The target is a YigZ family protein from an Acholeplasmataceae bacterium, possibly a single domain of it.

Target: MYTIKNAVVTEQIINKSRFITYLFPVATEDEAKAKLEEIRIKHADATHNCYCYIVGDTANIMKFSDDGEPSGTAGVVIYNCLEKNNLTNVLAIVTRYFGGIKLGAGGLVRAYSSSTAMAVEAAEISEIIHYAKVKITCDYSNLGLVEKHLSEYEIVNKTFSQKVEIEFIIPEPLVEDLKAKLIDYTKDSILFEILEIFNSI

Starting nanobody, numbered sequentially along the chain: QVQLAETGGGLVQPGGARTLSCAASESILRILAMGWYRQAPGKPRELVAEITNAGRIHYGDSLKGRFTISRDNAANTVNLQMNNLAPEDTALYYCNALKWRGRDYQDYWGQGTQVTVSS

Co-folded model of the target and the binder:
């Protein structure tokens, strides 16, 4: 799954209708609703404020609205664009000011799709990665080998006593590969403990 | 894939009438919207008429009630009745179908049929 780092605003004109697209990073459904209300107040005089939000690491919370556009021409179109890009923790709002030329249902689908795609293309997209805080306990004879394999990761603590304890941060998808390498290279002489799993904040 | 076959174009005198027909290769009830667009030389393509799978109809603003779109669900056709034709109606008329393809949509276009209104 992916998310956006920063809010994006884009705009286009299609057959004299003005389409303003907002993308917001949002962490919760309540945050999405609050930001949506902010934009609805800002654009209270717009013909339509269509939207979609997707929230959760698995995109498990979703809602969209046509906001008075013909059914199936706006809200679901925005959703399909976000979902196709594997986006979550995002609110998309497409604000339309009617410009006097009717687009028809086909024209609306094309306009909402291209407006959303333009904003997504302008966004700085990042992968959602879970991180693990891991502790390795090893003999001093293995310290050099262990540290060599940790050179890419943030070391958050070292303790030197009867054994060496090293705490570090690693992307969760990499944990099993690192563990397997260290077990192999140290002949199963290390203790490898996952202390915590968290999102990057 | 939706295939679209247009018929009914040709030369017509001012004030005359024409019916364009578009046959779709699948049930038009599964197509979100079907309709007609036209493009005159040097001009952008514009909506003429559209009918949705729910039966809603939209006309382009420049038509002044002279054109009527209809559909025949059994024949999988969408028809455009054009009345009181004028030289400004001279254009290449395209059938269009807009359909969902999974999470995406796709436009299907016919090859176009020329309507020429000559004095």
């Amino acid at each position: 799954m992916y998310t956006i780092k920063n809010a994006v605003v884009t705009e286009q004109i299609i057959n004299k209708s003005r389409f303003i697209t907002y993308l917001f990073p949002v962490a919760t459904e309540d945050e999405a609703k609050a930001k949506l209300e902010e934009i609805r107040i800002k654009h209270a005089d717009a013909t339509h404020n269509c939207y979609c939000y997707i929230v959760g690491d698995t995109a498990n919370i979703m809602k969209f609205s046509d906001d008075g556009e013909p059914s199936g021409t706006a809200g679901v179109v925005i959703y399909n664009c976000l979902e196709k890009n594997n986006l979550t923790n995002v609110l998309a709002i497409v604000t339309r000011y009617f410009g006097g030329i009717k687009l028809g249902a086909g024209g609306l689908v094309r306009a909402y799709s291209s407006s959303t795609a333009m904003a997504v293309e302008a966004a700085e997209i990042s992968e959602i990665i879970h991180y693990a805080k891991v502790k390795i306990t090893c003999d001093y004879s293995n310290l050099g080998l262990v540290e060599k394999h940790l050179s890419e990761y943030e070391i958050v603590n070292k303790t030197f006593s009867q054994k060496v304890e090293i705490e570090f941060i690693i992307p969760e998808p990499l944990v099993e590969d690192l563990k397997a390498k260290l077990i192999d290279y140290t002949k199963d002489s290390i203790l490898f403990e996952i202390l915590e799993i968290f999102n990057s904040i | 894939q939706v295939q679209l076959a247009e018929t009914g174009g040709g030369l017509v005198q001012p004030g005359g009438a024409r019916t364009l027909s578009c046959a779709a290769s699948e049930s038009i009830l599964r197509i979100l919207a079907m309709g007609w667009y036209r493009q005159a030389p040097g001009k952008p393509r514009e909506l003429v008429a559209e009918i949705t799978n729910a039966g809603r109809i939209h006309y382009g603003d420049s038509l002044k009630g002279r054109f009527t779109i209809s559909r025949d669900n059994a024949a999988n056709t969408v028809n455009l009745q054009m009345n009181n034709l004028a030289p400004e109606d001279t254009a290449l008329y395209y059938c269009n179908a807009l359909k969902w393809r999974g999470r995406d949509y796709q436009d299907y276009w016919g090859q176009g049929t020329q309507v020429t209104v000559s004095s």

Every structure and change in binding described here is computed, not measured.

Q: Are the binder mutations Y59→D in CDR2 and D107→N in CDR3 expected to gain or lose affinity? Neither old residue has known contacts, because the starting design has no reliable docking position.

A: They are expected to lose affinity. The variant has no dependable pose either, so contacts cannot say why. The starting sequence remains the working design.

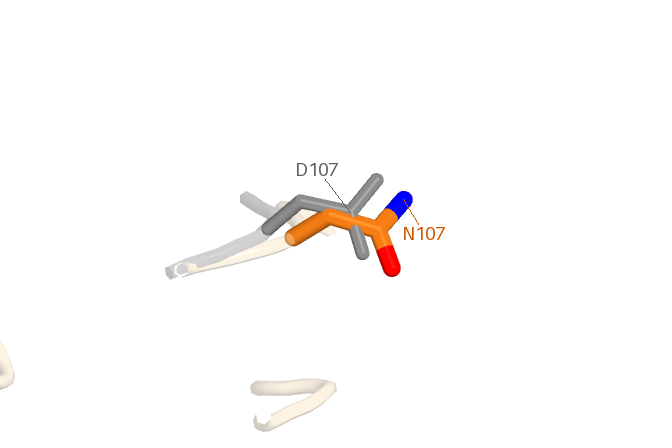
D107→N, with the old binder laid onto the new pose and no target residue near enough to draw; close-ups show old side chains in gray, new ones in orange and target residues in blue. Dashes in these pictures mark polar contacts in a single prediction; the discussion ignores those that don't recur across predictions.

Q: Is E50→G, in CDR2 of this unplaced binder, predicted to bind more strongly?

A: No, it is predicted to bind more weakly. Glycine removes an acidic side chain and loosens the backbone, but with the pose still uncertain, either could be responsible.

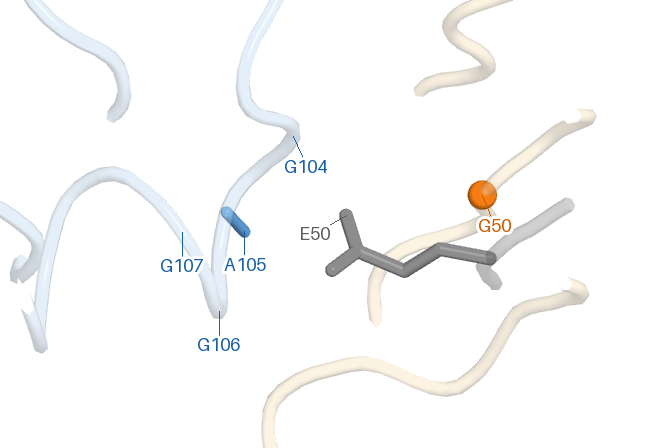
E50→G, with target G104, A105, G106 and G107.

Q: Are Y105→N and D107→M, both in CDR3, predicted to strengthen or weaken binding?

A: They are predicted to weaken it. The loop gives up an aromatic ring and a negative charge, and there are no trustworthy contacts before or after to explain the drop.

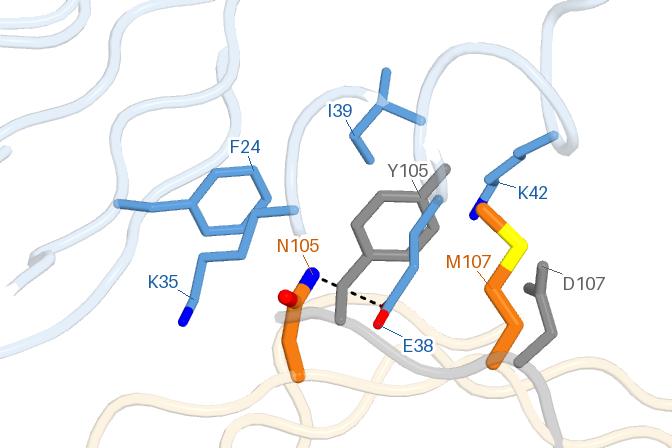
Y105→N and D107→M, with the old binder laid onto the new pose, beside target F24, K35, E38, I39 and K42.

Q: Would Y105→H alone be expected to bind more weakly than the working design, or more strongly?

A: Probably neither; the two are predicted to be roughly equal. Histidine keeps a flat ring, which may make it a tolerable substitute. The placement stays uncertain, and the mutation is not kept.

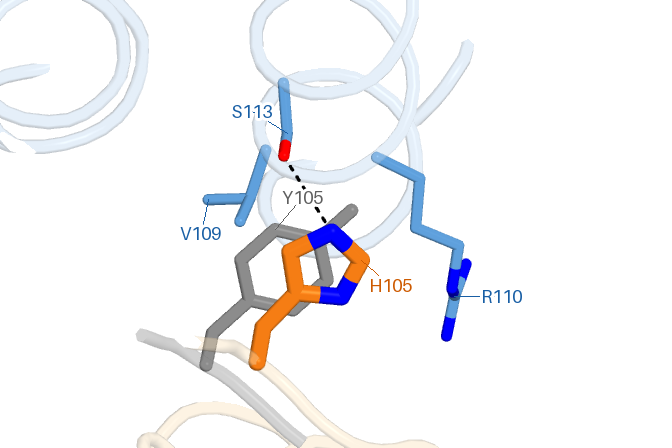
Y105→H, with target V109, R110 and S113.

Q: Could L98→Y and Y105→I, which exchange aliphatic and aromatic character at two CDR3 positions, cost the binder some of its predicted grip?

A: Yes, the predicted grip loosens. No credible interface emerges to show which mutation matters.

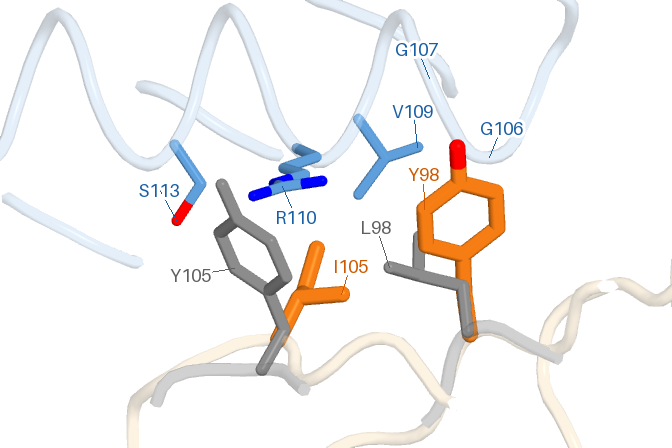
L98→Y and Y105→I, with the old binder laid onto the new pose, beside target G106, G107, V109, R110 and S113.

Q: Is a variant with N96→E and D107→W, at opposite ends of CDR3, expected to gain or lose affinity?

A: It is expected to lose affinity. One position acquires a charge and the other trades its charge for bulk, but the docking is too doubtful to interpret.

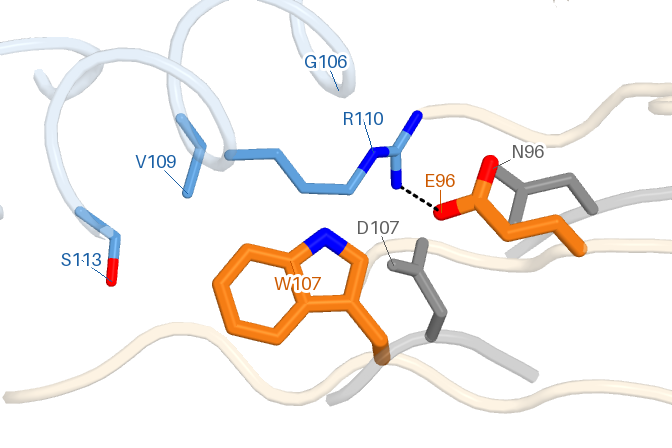
N96→E and D107→W, with target G106, V109, R110 and S113.

Q: Is W100→M with D107→W, which relocates CDR3's tryptophan, predicted to bind more strongly?

A: No, its computed binding is weaker, again without a settled pose. Each variant replacing D107 so far has fared worse, though always alongside another mutation.

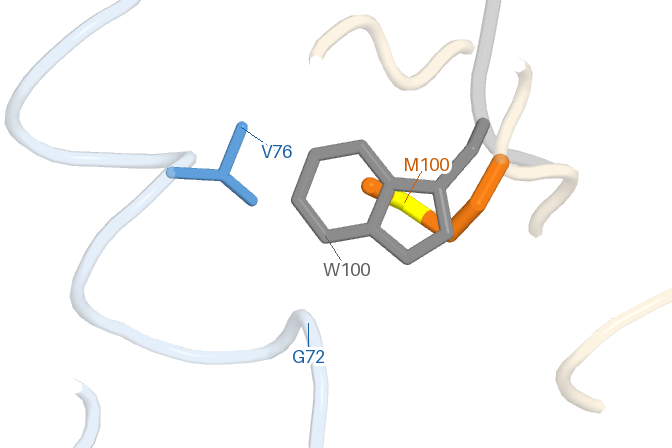
W100→M, with the old binder laid onto the new pose, beside target G72 and V76.

Q: Is E50→P in CDR2 predicted to strengthen or weaken binding?

A: It is predicted to weaken it, and the binder remains unplaced. Flexible glycine and rigid proline both do worse here, which suggests that the glutamate is useful, or that both disturb its strand.

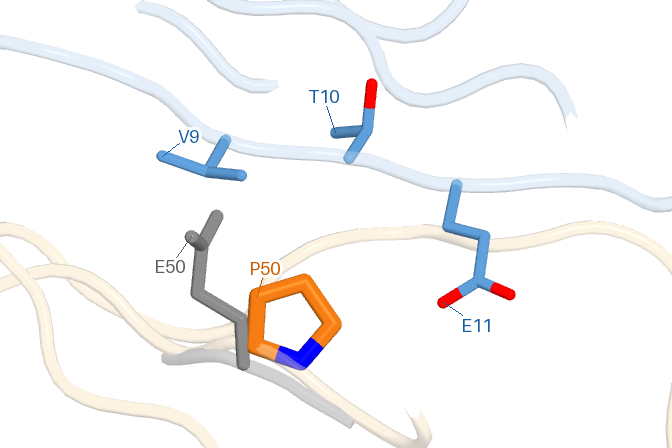
E50→P, with the old binder laid onto the new pose, beside target V9, T10 and E11.

Q: Would a variant with L98→E and D107→E in CDR3 be expected to bind more weakly than the working design, or more strongly?

A: More weakly, the prediction suggests. Position 107 keeps its charge, while 98 swaps a greasy side chain for an acid. No reliable contacts separate the two effects.

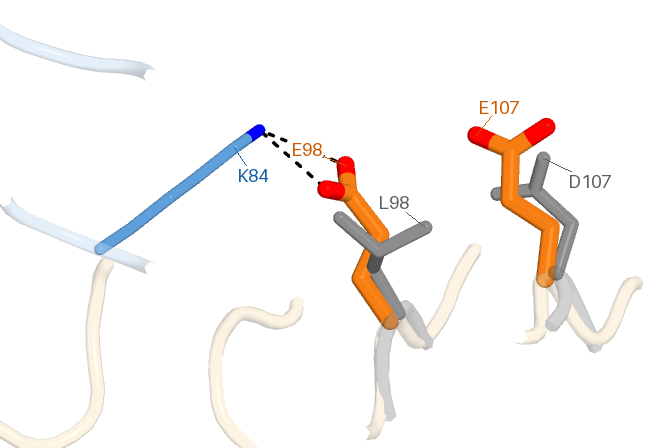
L98→E and D107→E, with the old binder laid onto the new pose, beside target K84.

Q: Could combining E50→P in CDR2 with Y105→N in CDR3 cost the binder some of its modelled grip?

A: Yes, the modelled grip loosens, and the pose stays unresolved. E50→P does worse by itself, so this says little about N105. The working design is still the starting sequence.

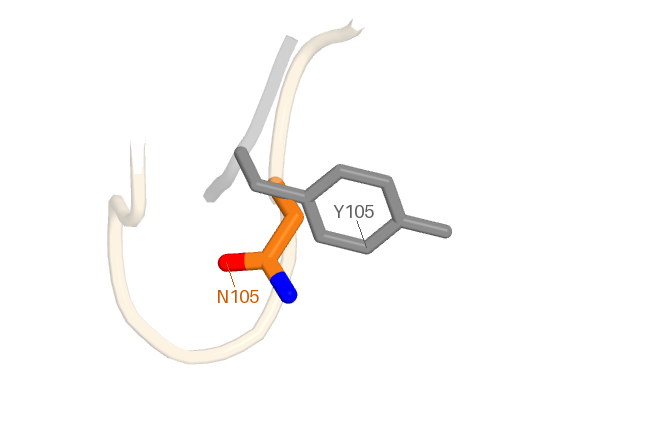
Y105→N, with the old binder laid onto the new pose and no target residue near enough to draw.

Q: Is R103→Y, replacing a CDR3 arginine with no established contacts, expected to gain or lose affinity?

A: It is expected to gain affinity, and it becomes the working design. The binder now docks convincingly, with Y103 lying against N80, E83 and K84 on a target helix. Those residues are polar, but the carbon stretches of their side chains offer a surface for a ring. Removing arginine may also relieve repulsion from target K84.

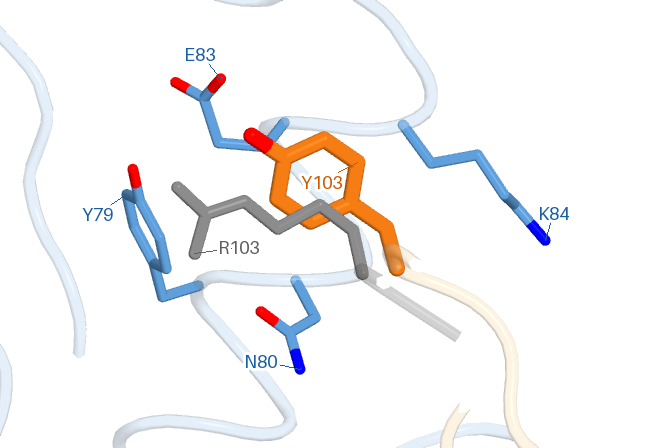
R103→Y, with target Y79, N80, E83 and K84.

Q: Is H58→R with N96→T predicted to bind more strongly? In the working design, CDR2's H58 rests on target G104, and N96 hydrogen-bonds to target R110.

A: No, its predicted binding is far weaker, and the defined pose disappears. Threonine may be too short to reach R110, and arginine may be unwelcome near target K102. Either could explain the loss.

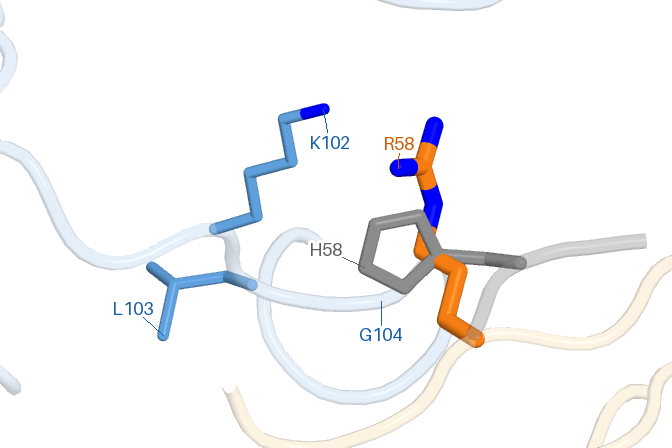
H58→R, with target K102, L103 and G104.

Q: Are H58→N and D104→G predicted to strengthen or weaken binding? H58 touches target G104, while CDR3's D104 lies against target K84 and forms a salt bridge with it.

A: They are predicted to weaken it greatly, leaving no reliable pose. Glycine cannot make the salt bridge and may slacken the loop, though the change at 58 could contribute too.

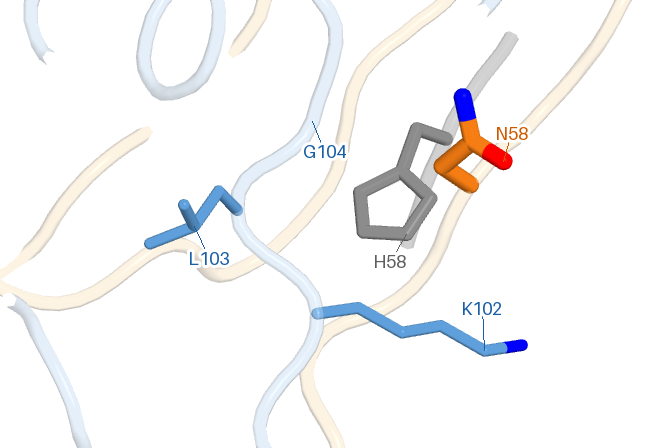
H58→N, with target K102, L103 and G104.

Q: Would a variant with L32→G and Y103→G be expected to bind more weakly than the working design, or more strongly? CDR1's L32 just grazes target V109, and Y103 covers target N80, E83 and K84.

A: Much more weakly, as modelled, and the docking becomes uncertain. Losing the ring that first settled the pose is the natural suspect, but L32→G is never tested alone.

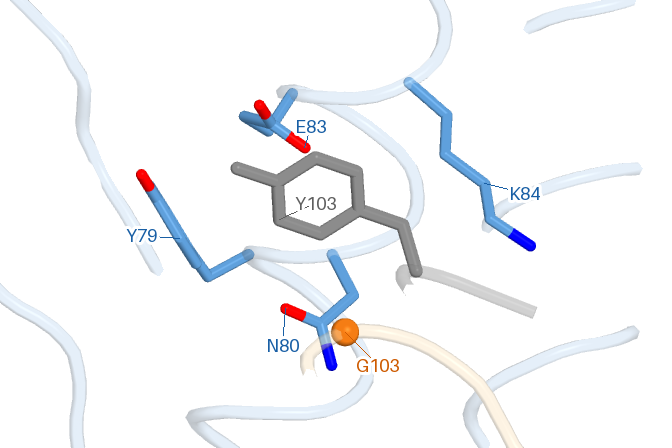
Y103→G, with target Y79, N80, E83 and K84.

Q: Could Y103→D and D107→S cost the binder some of its predicted grip? Y103 sits on the same helix patch, and D107 forms a salt bridge with target R110.

A: Yes, the predicted grip loosens sharply, and the binder loses its clear placement. Aspartate offers little packing surface and could repel target E83, while serine has no charge to pair with R110. Both may matter.

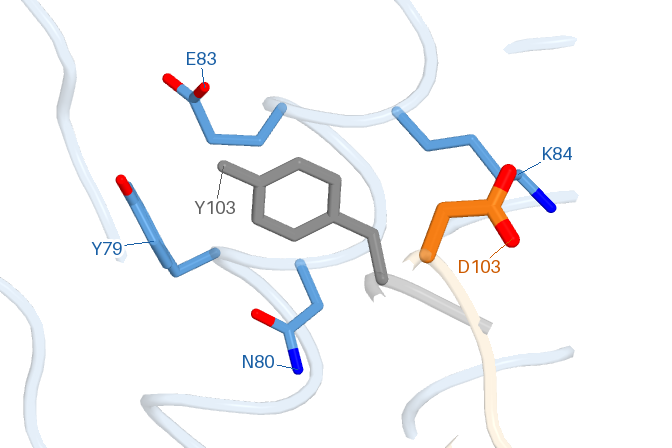
Y103→D, with the variant laid onto the earlier design's pose, beside target Y79, N80, E83 and K84.

Q: Are H58→F and Y103→L expected to gain or lose affinity? H58 contacts target G104, and Y103 contacts target N80, E83 and K84.

A: They are expected to gain a great deal, and both enter the working design. F58 reaches target P70 and A105 as well as G104, while L103 holds the same patch as the tyrosine. Elsewhere, binder framework residue D61 gains a hydrogen bond to the backbone of target K102, and binder D104 stops packing against K84.

Position 103 apparently needs no aromatic ring, and a sizeable uncharged side chain would fit everything seen there. The wider nonpolar contact at 58 may also help, but the credit cannot be divided.

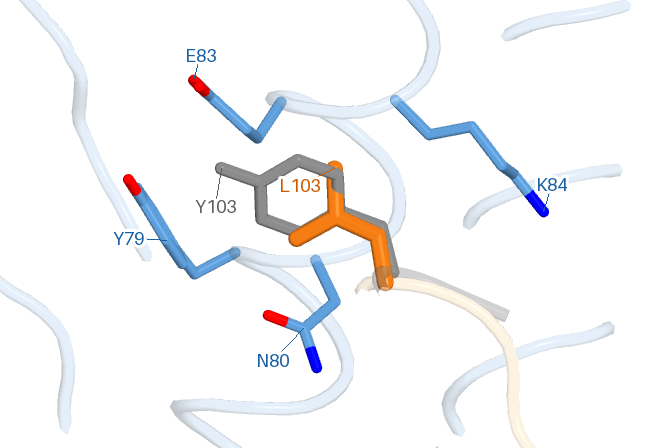
Y103→L, with target Y79, N80, E83 and K84.

Q: Is L32→Y with F58→T predicted to bind more strongly? L32 has had only a glancing contact with target V109, and F58 lies on target P70, G104 and A105.

A: Yes, its computed binding is stronger, and both mutations are kept. Y32 packs against target A105, and T58 against target K102 and G104, while binder W100 loses contact with target N80. The tyrosine may take over the A105 surface that phenylalanine vacates, letting a smaller residue serve at 58. Neither mutation is tested alone.

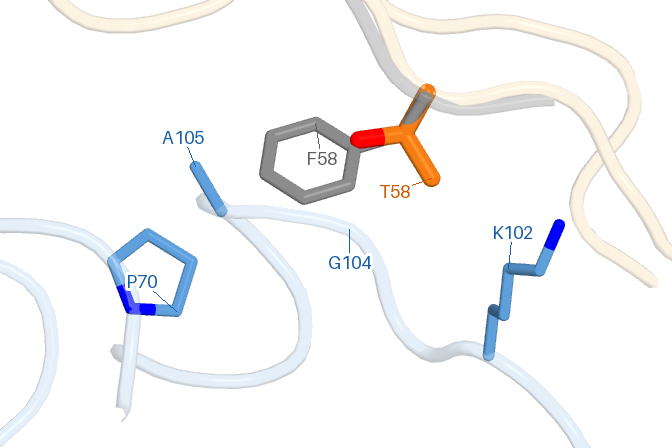
F58→T, with target P70, K102, G104 and A105.

This variant is the best overall. It differs from the start by L32→Y, H58→T and R103→L, and is predicted to bind far better, with a confidently modelled interface.

Final design: QVQLAETGGGLVQPGGARTLSCAASESILRIYAMGWYRQAPGKPRELVAEITNAGRITYGDSLKGRFTISRDNAANTVNLQMNNLAPEDTALYYCNALKWRGLDYQDYWGQGTQVTVSS

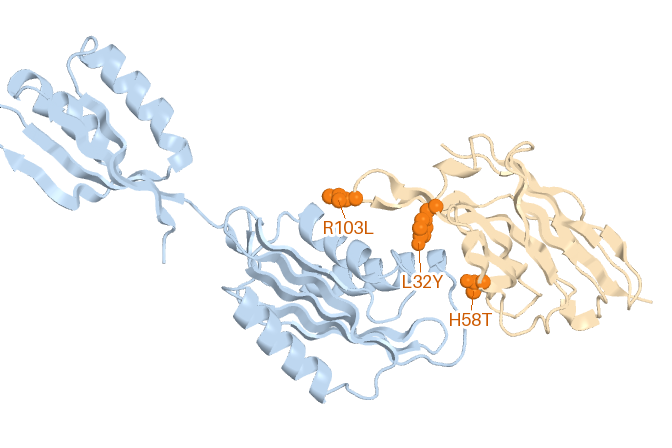
The final complex, with the target in pale blue, the binder in pale orange and side chains that differ from the start as orange spheres.

The predictions favor a sizeable uncharged side chain at binder position 103, leucine or tyrosine, against target N80, E83 and K84. Next to it, an acidic D104 pairs with K84. Target R110 is the polar hub, making a salt bridge with binder D107 and hydrogen bonds with N96 and framework Y37. Around it, the binder's bulky L98, W100 and Y105 together cover target V77, G106, V109 and S113.

Along target K102 to G106, the models favor close packing and bonds to the backbone. Binder E50 hydrogen-bonds to the backbone of A105 and G106, and D61 to that of K102. Binder Y32 and T58 pack on this stretch, while R56 rests on nearby target P70. Position 58 accommodates histidine, phenylalanine or threonine, depending on its partners.

The predictions argue against arginine at binder position 103 and glycine or proline at 50. With less certainty, since these mutations come in pairs, they also disfavor glycine or aspartate at 103, arginine or asparagine at 58, and replacing N96, L98, D104 or D107, which face the target's K84 and R110.